The target was a DUF3263 domain-containing protein, with this sequence: MDKSGDSDPNNPTPEHGADSGALSERELAILAFEGHWFKHAGAKEQAIRTELGLSAARYYQVLGAIIDRPAALAHDPMLVKRLLRMREARAHARARRSLGGQSTL

The starting design was a 73-residue minibinder: QFVYNNGVELSDAELDDAASQAKEALKKQGYDVKDIFLTALDLETDDDGVLFIFDYFDESGDTVTAEIFLPNN

The two are predicted to dock like this:
Amino acid sequence: MDKSGDSDPNNPTPEHGADSGALSERELAILAFEGHWFKHAGAKEQAIRTELGLSAARYYQVLGAIIDRPAALAHDPMLVKRLLRMREARAHARARRSLGGQSTL
Amino acid sequence: QFVYNNGVELSDAELDDAASQAKEALKKQGYDVKDIFLTALDLETDDDGVLFIFDYFDESGDTVTAEIFLPNN
Repeated sequence: MDKSGDSDPNNPTPEHGADSGALSERELAILAFEGHWFKHAGAKEQAIRTELGLSAARYYQVLGAIIDRPAALAHDPMLVKRLLRMREARAHARARRSLGGQSTL
Repeated sequence: QFVYNNGVELSDAELDDAASQAKEALKKQGYDVKDIFLTALDLETDDDGVLFIFDYFDESGDTVTAEIFLPNN
């Protein structure tokens, strides 16, 4: 476990030896932000910019990749399981749309 | 790992452009873009594209979710 990601002690380097995949400092910050944000989405985009320095699109791309990693599940299992369920639900909706109708030419 | 479009990670500019295209699609459907916020982004392996999930507030103040899929290539 270890919040390693740079040379500073507050985030001891992902010790790197293991591909069990310690989360980087950026990844930990994103997961922590997601886990404690409970307000509506409008305020969230601004908070992502001001607190993390990320565009919303980058934030959500990184978050989506994080939740597939075993280190994220170990770090916050309830949050990661919830996000995975939400993603699966969206994938179901897309599958119905692709089957139900739109052929691209 | 962040994979899109043949295994190449999108740059920040590419992601911002894709999100703008998705918002423009919602705008053509009559949504006020100023009130539309991205709430999730999925890289879908089954359909080879990016799914953008947005929330907006309707005139009654209720949250409505909209989804836009932008296929690769």

The site lay mostly on the target's helices. Binder Phe37 and Leu38, on the first strand, covered a patch including target Ala41, Gly42, Ala56, Ala57 and Tyr60. Binder Leu15 and Leu41 packed nearby, while binder Asp12, Asp42 and Glu44 formed salt bridges with target Arg58, Arg90 and Arg94, respectively.

Each mutant was made from the best design so far, which we'll call the incumbent. Every structure and every shift in binding was computed, not measured.

## Mutant 1: G7A/T39V

G7A/T39V was flagged for a possible gain in predicted affinity, and became the incumbent. In a binder loop, Gly7 had made no lasting contact, whereas Ala7 formed a backbone hydrogen bond to target Arg58. On the first strand, Val39 only grazed target Tyr60, much as threonine had. Alanine may have steadied the loop, but we can't divide the credit.

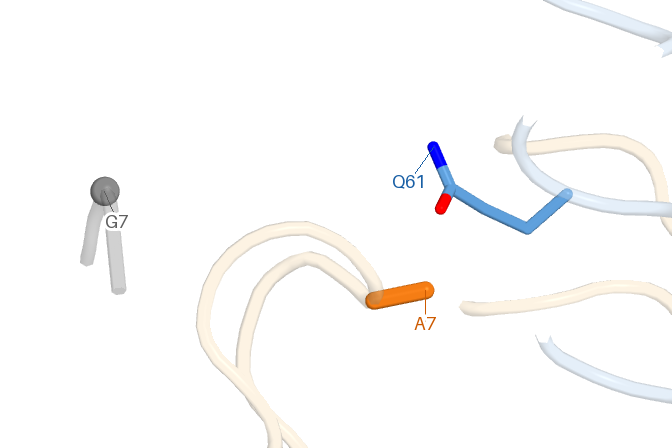
G7A near target Gln61, with the old residue in gray, the new in orange and the target in blue. Here and below, any dashes link polar atoms that lie close in one sampled model; only those that persist from model to model count as bonds in the text.

## Mutant 2: L38G

Upon L38G, the complex was predicted to form less readily. Binder Leu38 had nestled against target Ala56, Ala57 and Tyr60, its backbone hydrogen-bonded to target Glu45. Glycine merely brushed that tyrosine, and the binder sat differently. The leucine probably served as a hydrophobic anchor.

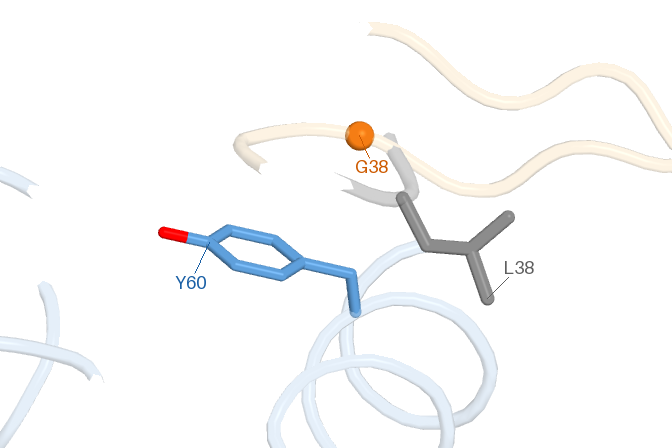
L38G beside target Tyr60.

## Mutant 3: I53L

Against the incumbent, I53L lost on predicted affinity. On the binder's second strand, either side chain rested against target Arg90, and binder Glu44 and Phe69 even gained packing on target Arg94. The contacts didn't explain the loss, though isoleucine generally suits strands better.

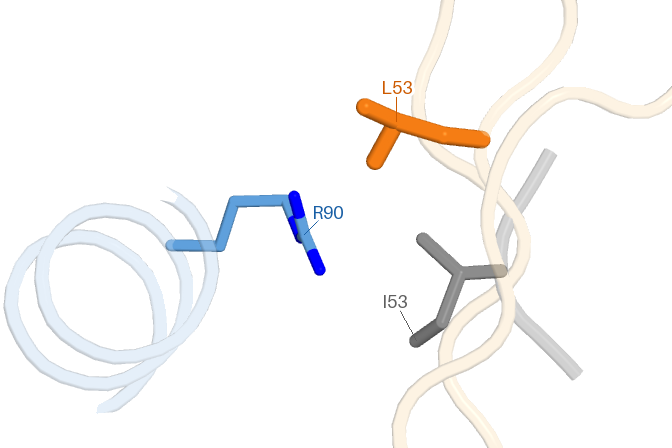
I53L beside target Arg90.

## Mutant 4: L15F/L43P

L15F/L43P raised a flag for a possible large loss of predicted affinity. Leu15, in the binder's first helix, had packed against target Ala57 and Arg58, while binder Leu43 skimmed target Gln61. The mutant couldn't be placed reliably. Phenylalanine may have crowded the interface, or proline, lacking a backbone NH, may have disrupted the first strand.

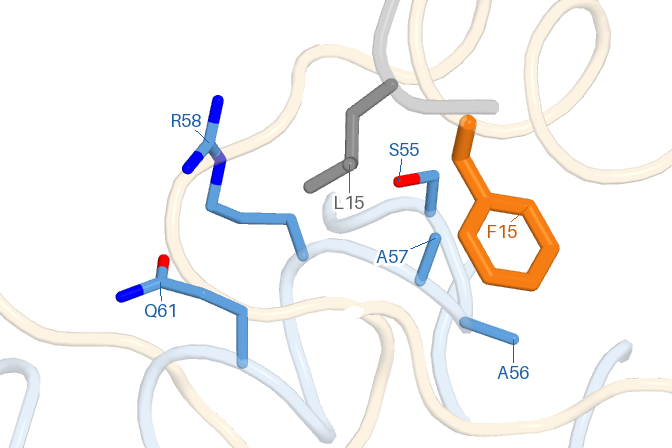
L15F overlaid on the earlier pose, near target Ala57, Arg58 and Gln61.

## Mutant 5: L41M

With L41M, the modelled complex formed about as readily, so the incumbent stayed. Methionine kept this first-strand position against target Ala57 and Tyr60 but let go of target Gln61, which binder Leu43 picked up. Binder Glu44 also approached the like-charged target Asp68. Another flexible hydrophobic side chain was apparently acceptable here.

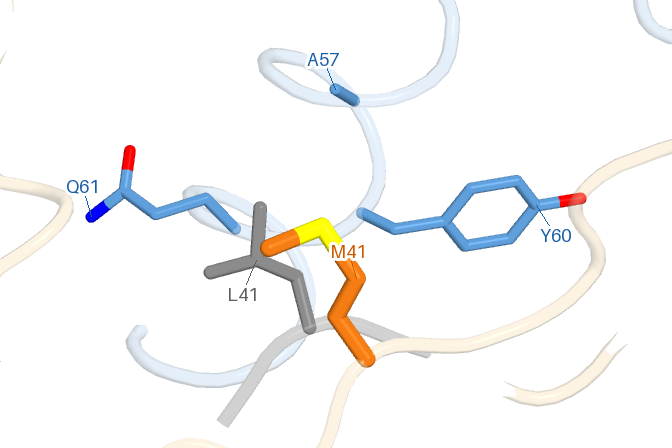
L41M among target Ala57, Tyr60 and Gln61.

## Mutant 6: L41R/L43E

Set against the incumbent, L41R/L43E lost heavily on predicted affinity. Binder Leu41 had covered target Ala57, Tyr60 and Gln61, with binder Leu43 at the fringe. Now no dependable pose emerged. Burying charges is costly, which may be why, although neither change was tested alone.

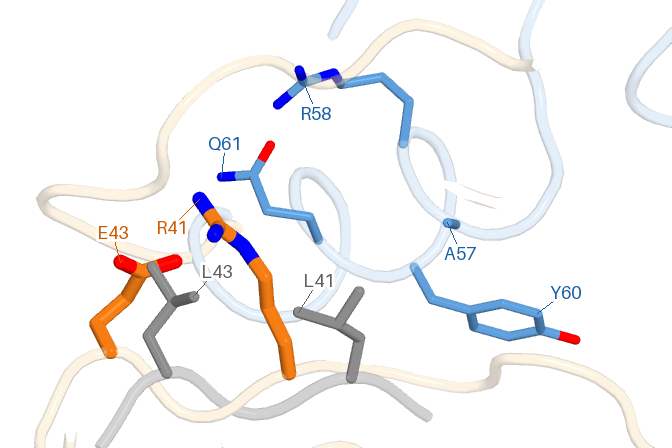
L41R/L43E overlaid on the earlier pose, with target Ala57, Arg58, Tyr60 and Gln61.

## Mutant 7: A7G/A40D

The flag on A7G/A40D was a possible drop in predicted affinity. On the binder's first strand, Asp40 turned alanine's glancing contacts into packing against target Tyr60 and a salt bridge with target Arg90. But binder Gly7 lost the backbone hydrogen bond to target Arg58. That loss, or the cost of stripping water from aspartate, may have outweighed the new bridge.

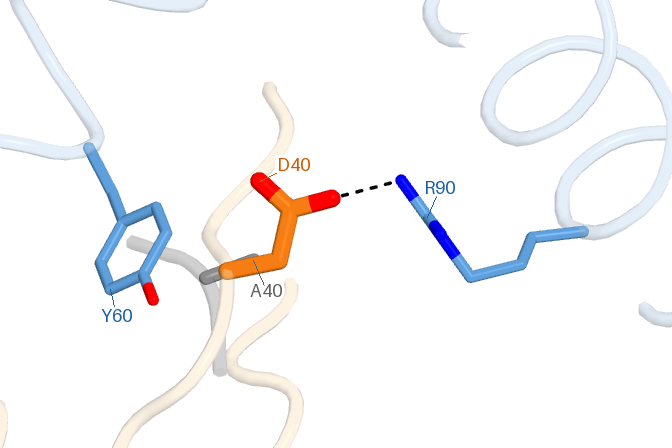
A40D with target Tyr60 and Arg90.

## Mutant 8: S11R/F37L

Upon S11R/F37L, the complex was expected to form far less readily. Binder Phe37 had lain over target Ala41 and Gly42, and Ser11, in a binder loop, had just reached target Arg58. The mutant's placement was uncertain. We might suspect repulsion between arginines, the loss of a flat ring over small residues, or both.

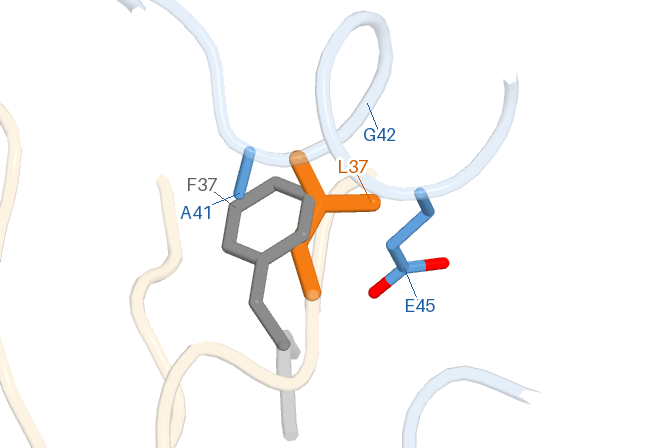
F37L near target Ala41, Gly42 and Glu45.

## Mutant 9: V8H/F37Y

V8H/F37Y trailed the incumbent on predicted affinity. In the binder's loop, His8 only brushed target Arg58 and Gln61, as valine had. Binder Tyr37 kept the packing on target Ala41 and Gly42 and added target Glu45. Both changes added polarity, but the contacts identified no culprit.

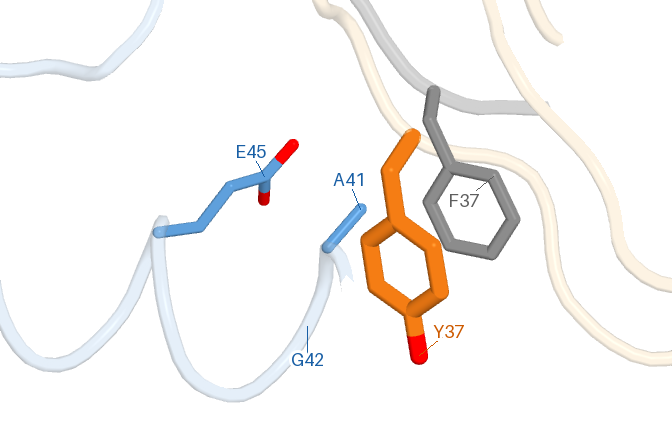
F37Y near target Ala41, Gly42 and Glu45.

## Mutant 10: V8D

V8D drew a flag for a possible loss of predicted affinity. You might have expected binder Asp8 to pair with target Arg58, but like valine it hardly met that residue or target Gln61. A nearby opposite charge didn't guarantee a salt bridge, and the contacts left the loss unexplained.

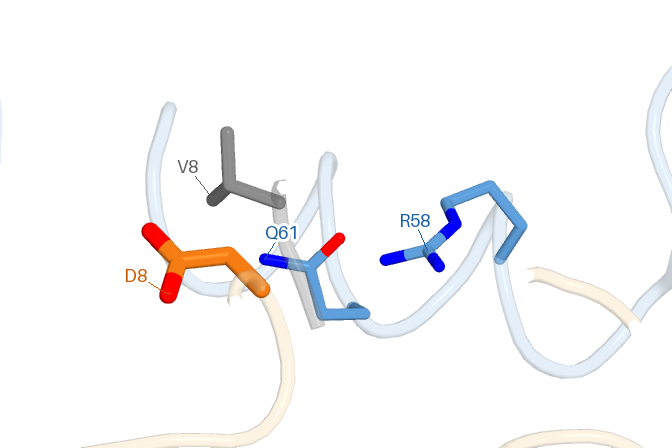
V8D near target Arg58 and Gln61.

## Mutant 11: L38A

After L38A, the computed complex formed far less readily. No credible pose replaced the one in which binder Leu38 had covered target Ala56, Ala57 and Tyr60. Alanine, like glycine, was presumably too short to fill that space, though size alone wouldn't explain why it fared worse than glycine.

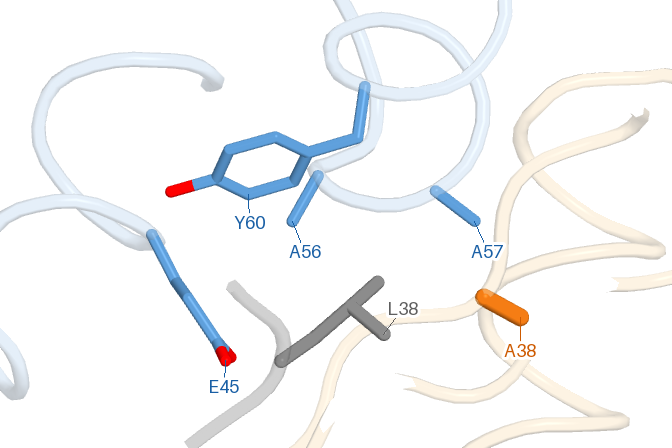
L38A overlaid on the earlier pose, with target Glu45, Ala56, Ala57 and Tyr60.

## Mutant 12: L38V/A40F

Against the incumbent, L38V/A40F lost badly on predicted affinity, and its position on the target was unresolved. Valine may have lacked binder Leu38's reach toward target Ala56, Ala57 and Tyr60. Equally, phenylalanine may have been too bulky where binder Ala40 had sat lightly by target Tyr60 and Arg90.

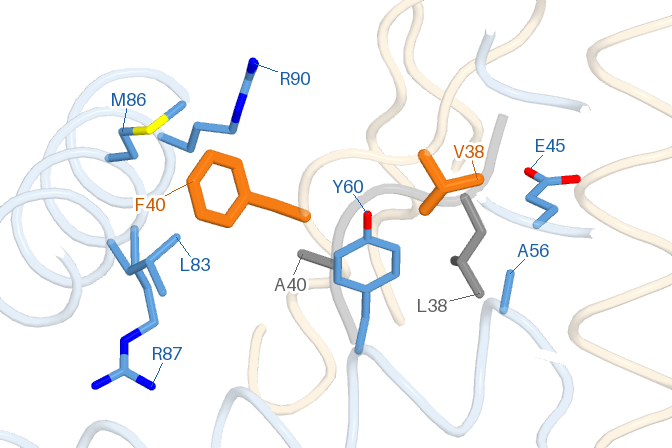
L38V/A40F amid target residues including Ala56, Tyr60, Arg87 and Arg90.

## Mutant 13: E67K

E67K was flagged for a possible large gain in predicted affinity, and took over as incumbent. On the binder's third strand, Glu67 had only skirted target Arg90 and Arg94, and lysine scarcely reached the latter. But the pose shifted. Binder Tyr4 now packed against and hydrogen-bonded to target Arg87, and binder Asn6 hydrogen-bonded to the backbone of target Tyr60, while binder Ile53 left target Arg90.

Simple charge matching would have argued against a lysine near arginines. The benefit seemed indirect, arising from the new seating of the binder's N-terminal loop.

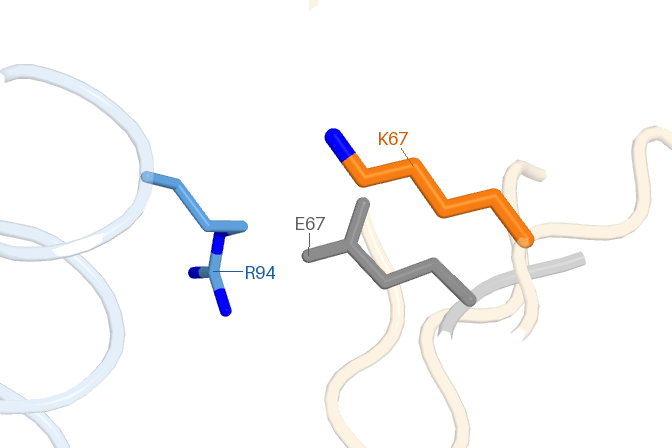
E67K near target Arg94.

## Mutant 14: A7G/F57Y

Upon A7G/F57Y, the complex was predicted to form less readily than the new incumbent's. Binder Ala7 had grazed target Gln61 and Ala65, whereas glycine held no steady contact. On the binder's second strand, Tyr57 stayed as marginal to target Ala41 as phenylalanine had been. Meanwhile, binder Tyr4 and Asn6 lost their newly gained contacts. Glycine may have loosened the loop, but we can't exclude F57Y.

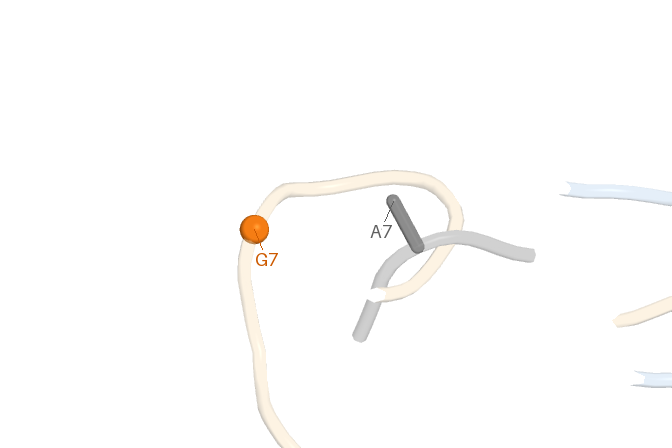
A7G, with no target residue near enough to draw.

## Mutant 15: L43Y

L43Y fell far behind the incumbent on predicted affinity. Binder Leu43 by now packed against target Gln61, and so did tyrosine. Elsewhere, binder Asp16 gained a hydrogen bond to target Ser55, and binder Asp55 a salt bridge to target Arg90. Yet binder Tyr4 lost target Arg87, and binder Asn6 lost the backbone of target Tyr60. Accommodating the larger ring may have cost the loop its grip.

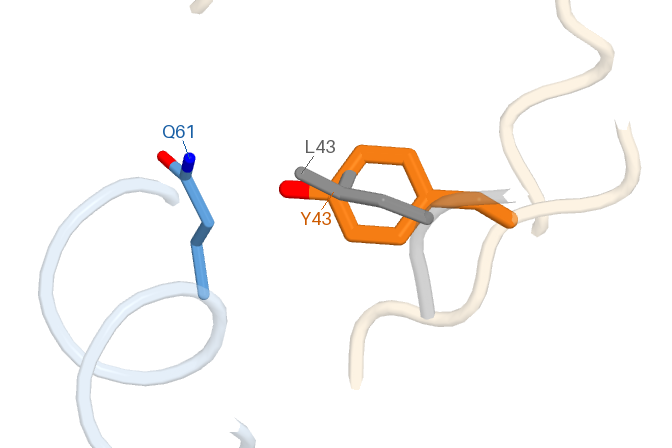
L43Y beside target Gln61.

## Mutant 16: L15Y/L43T

For L15Y/L43T, the flag was a possible steep loss of predicted affinity. Binder Tyr15 lay against target Gln61 instead of target Ala57 and Arg58, and binder Thr43 lost leucine's hold on that glutamine. Binder Asn6 gave up its hydrogen bonds to the backbone of target Tyr60 and Gln61 and its packing on target Ala65. One replacement may have been too large, or the other too small and polar.

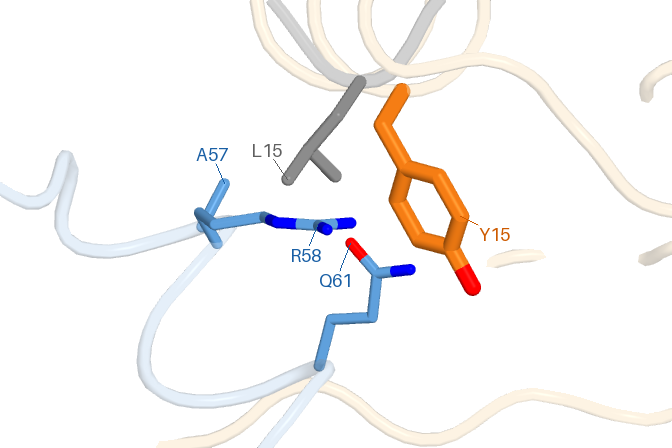
L15Y with target Ala57, Arg58 and Gln61.

## The final design

The best design was mutant 13, carrying G7A/T39V/E67K, and it was predicted to bind far better than the start. Here is its sequence: QFVYNNAVELSDAELDDAASQAKEALKKQGYDVKDIFLVALDLETDDDGVLFIFDYFDESGDTVTAKIFLPNN

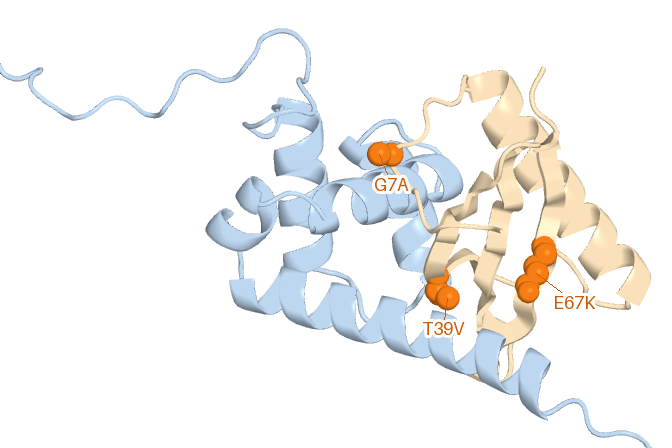
The final complex, with the target in pale blue, the binder in pale orange and the G7A/T39V/E67K side chains as orange spheres.

So what did this target want? The predictions favored a hydrophobic core, most clearly binder Leu38 against target Ala56, Ala57 and Tyr60. Binder position 41 accepted leucine or methionine, 43 preferred leucine to tyrosine, 53 isoleucine to leucine, and 8 valine to aspartate. Binder Leu15, Phe37 and a small Ala40 also looked worth keeping, though that evidence came from paired changes.

Around that core, the favored model paired binder Asp12 with target Arg58, binder Asp42 with target Arg90 and Arg94, and binder Glu44 with target Arg94. It also had lysine at binder position 67 and, with alanine at 7, a loop that let binder Tyr4 and Asn6 hydrogen-bond to target Arg87 and the target backbone. Those acidic and hydrogen-bonding residues were never varied themselves.

The predictions argued against shrinking binder Leu38 and, more tentatively, against charges or proline in the hydrophobic stretch and glycine at binder position 7. They also warned against trusting any added contact when the loop lost its hold in exchange.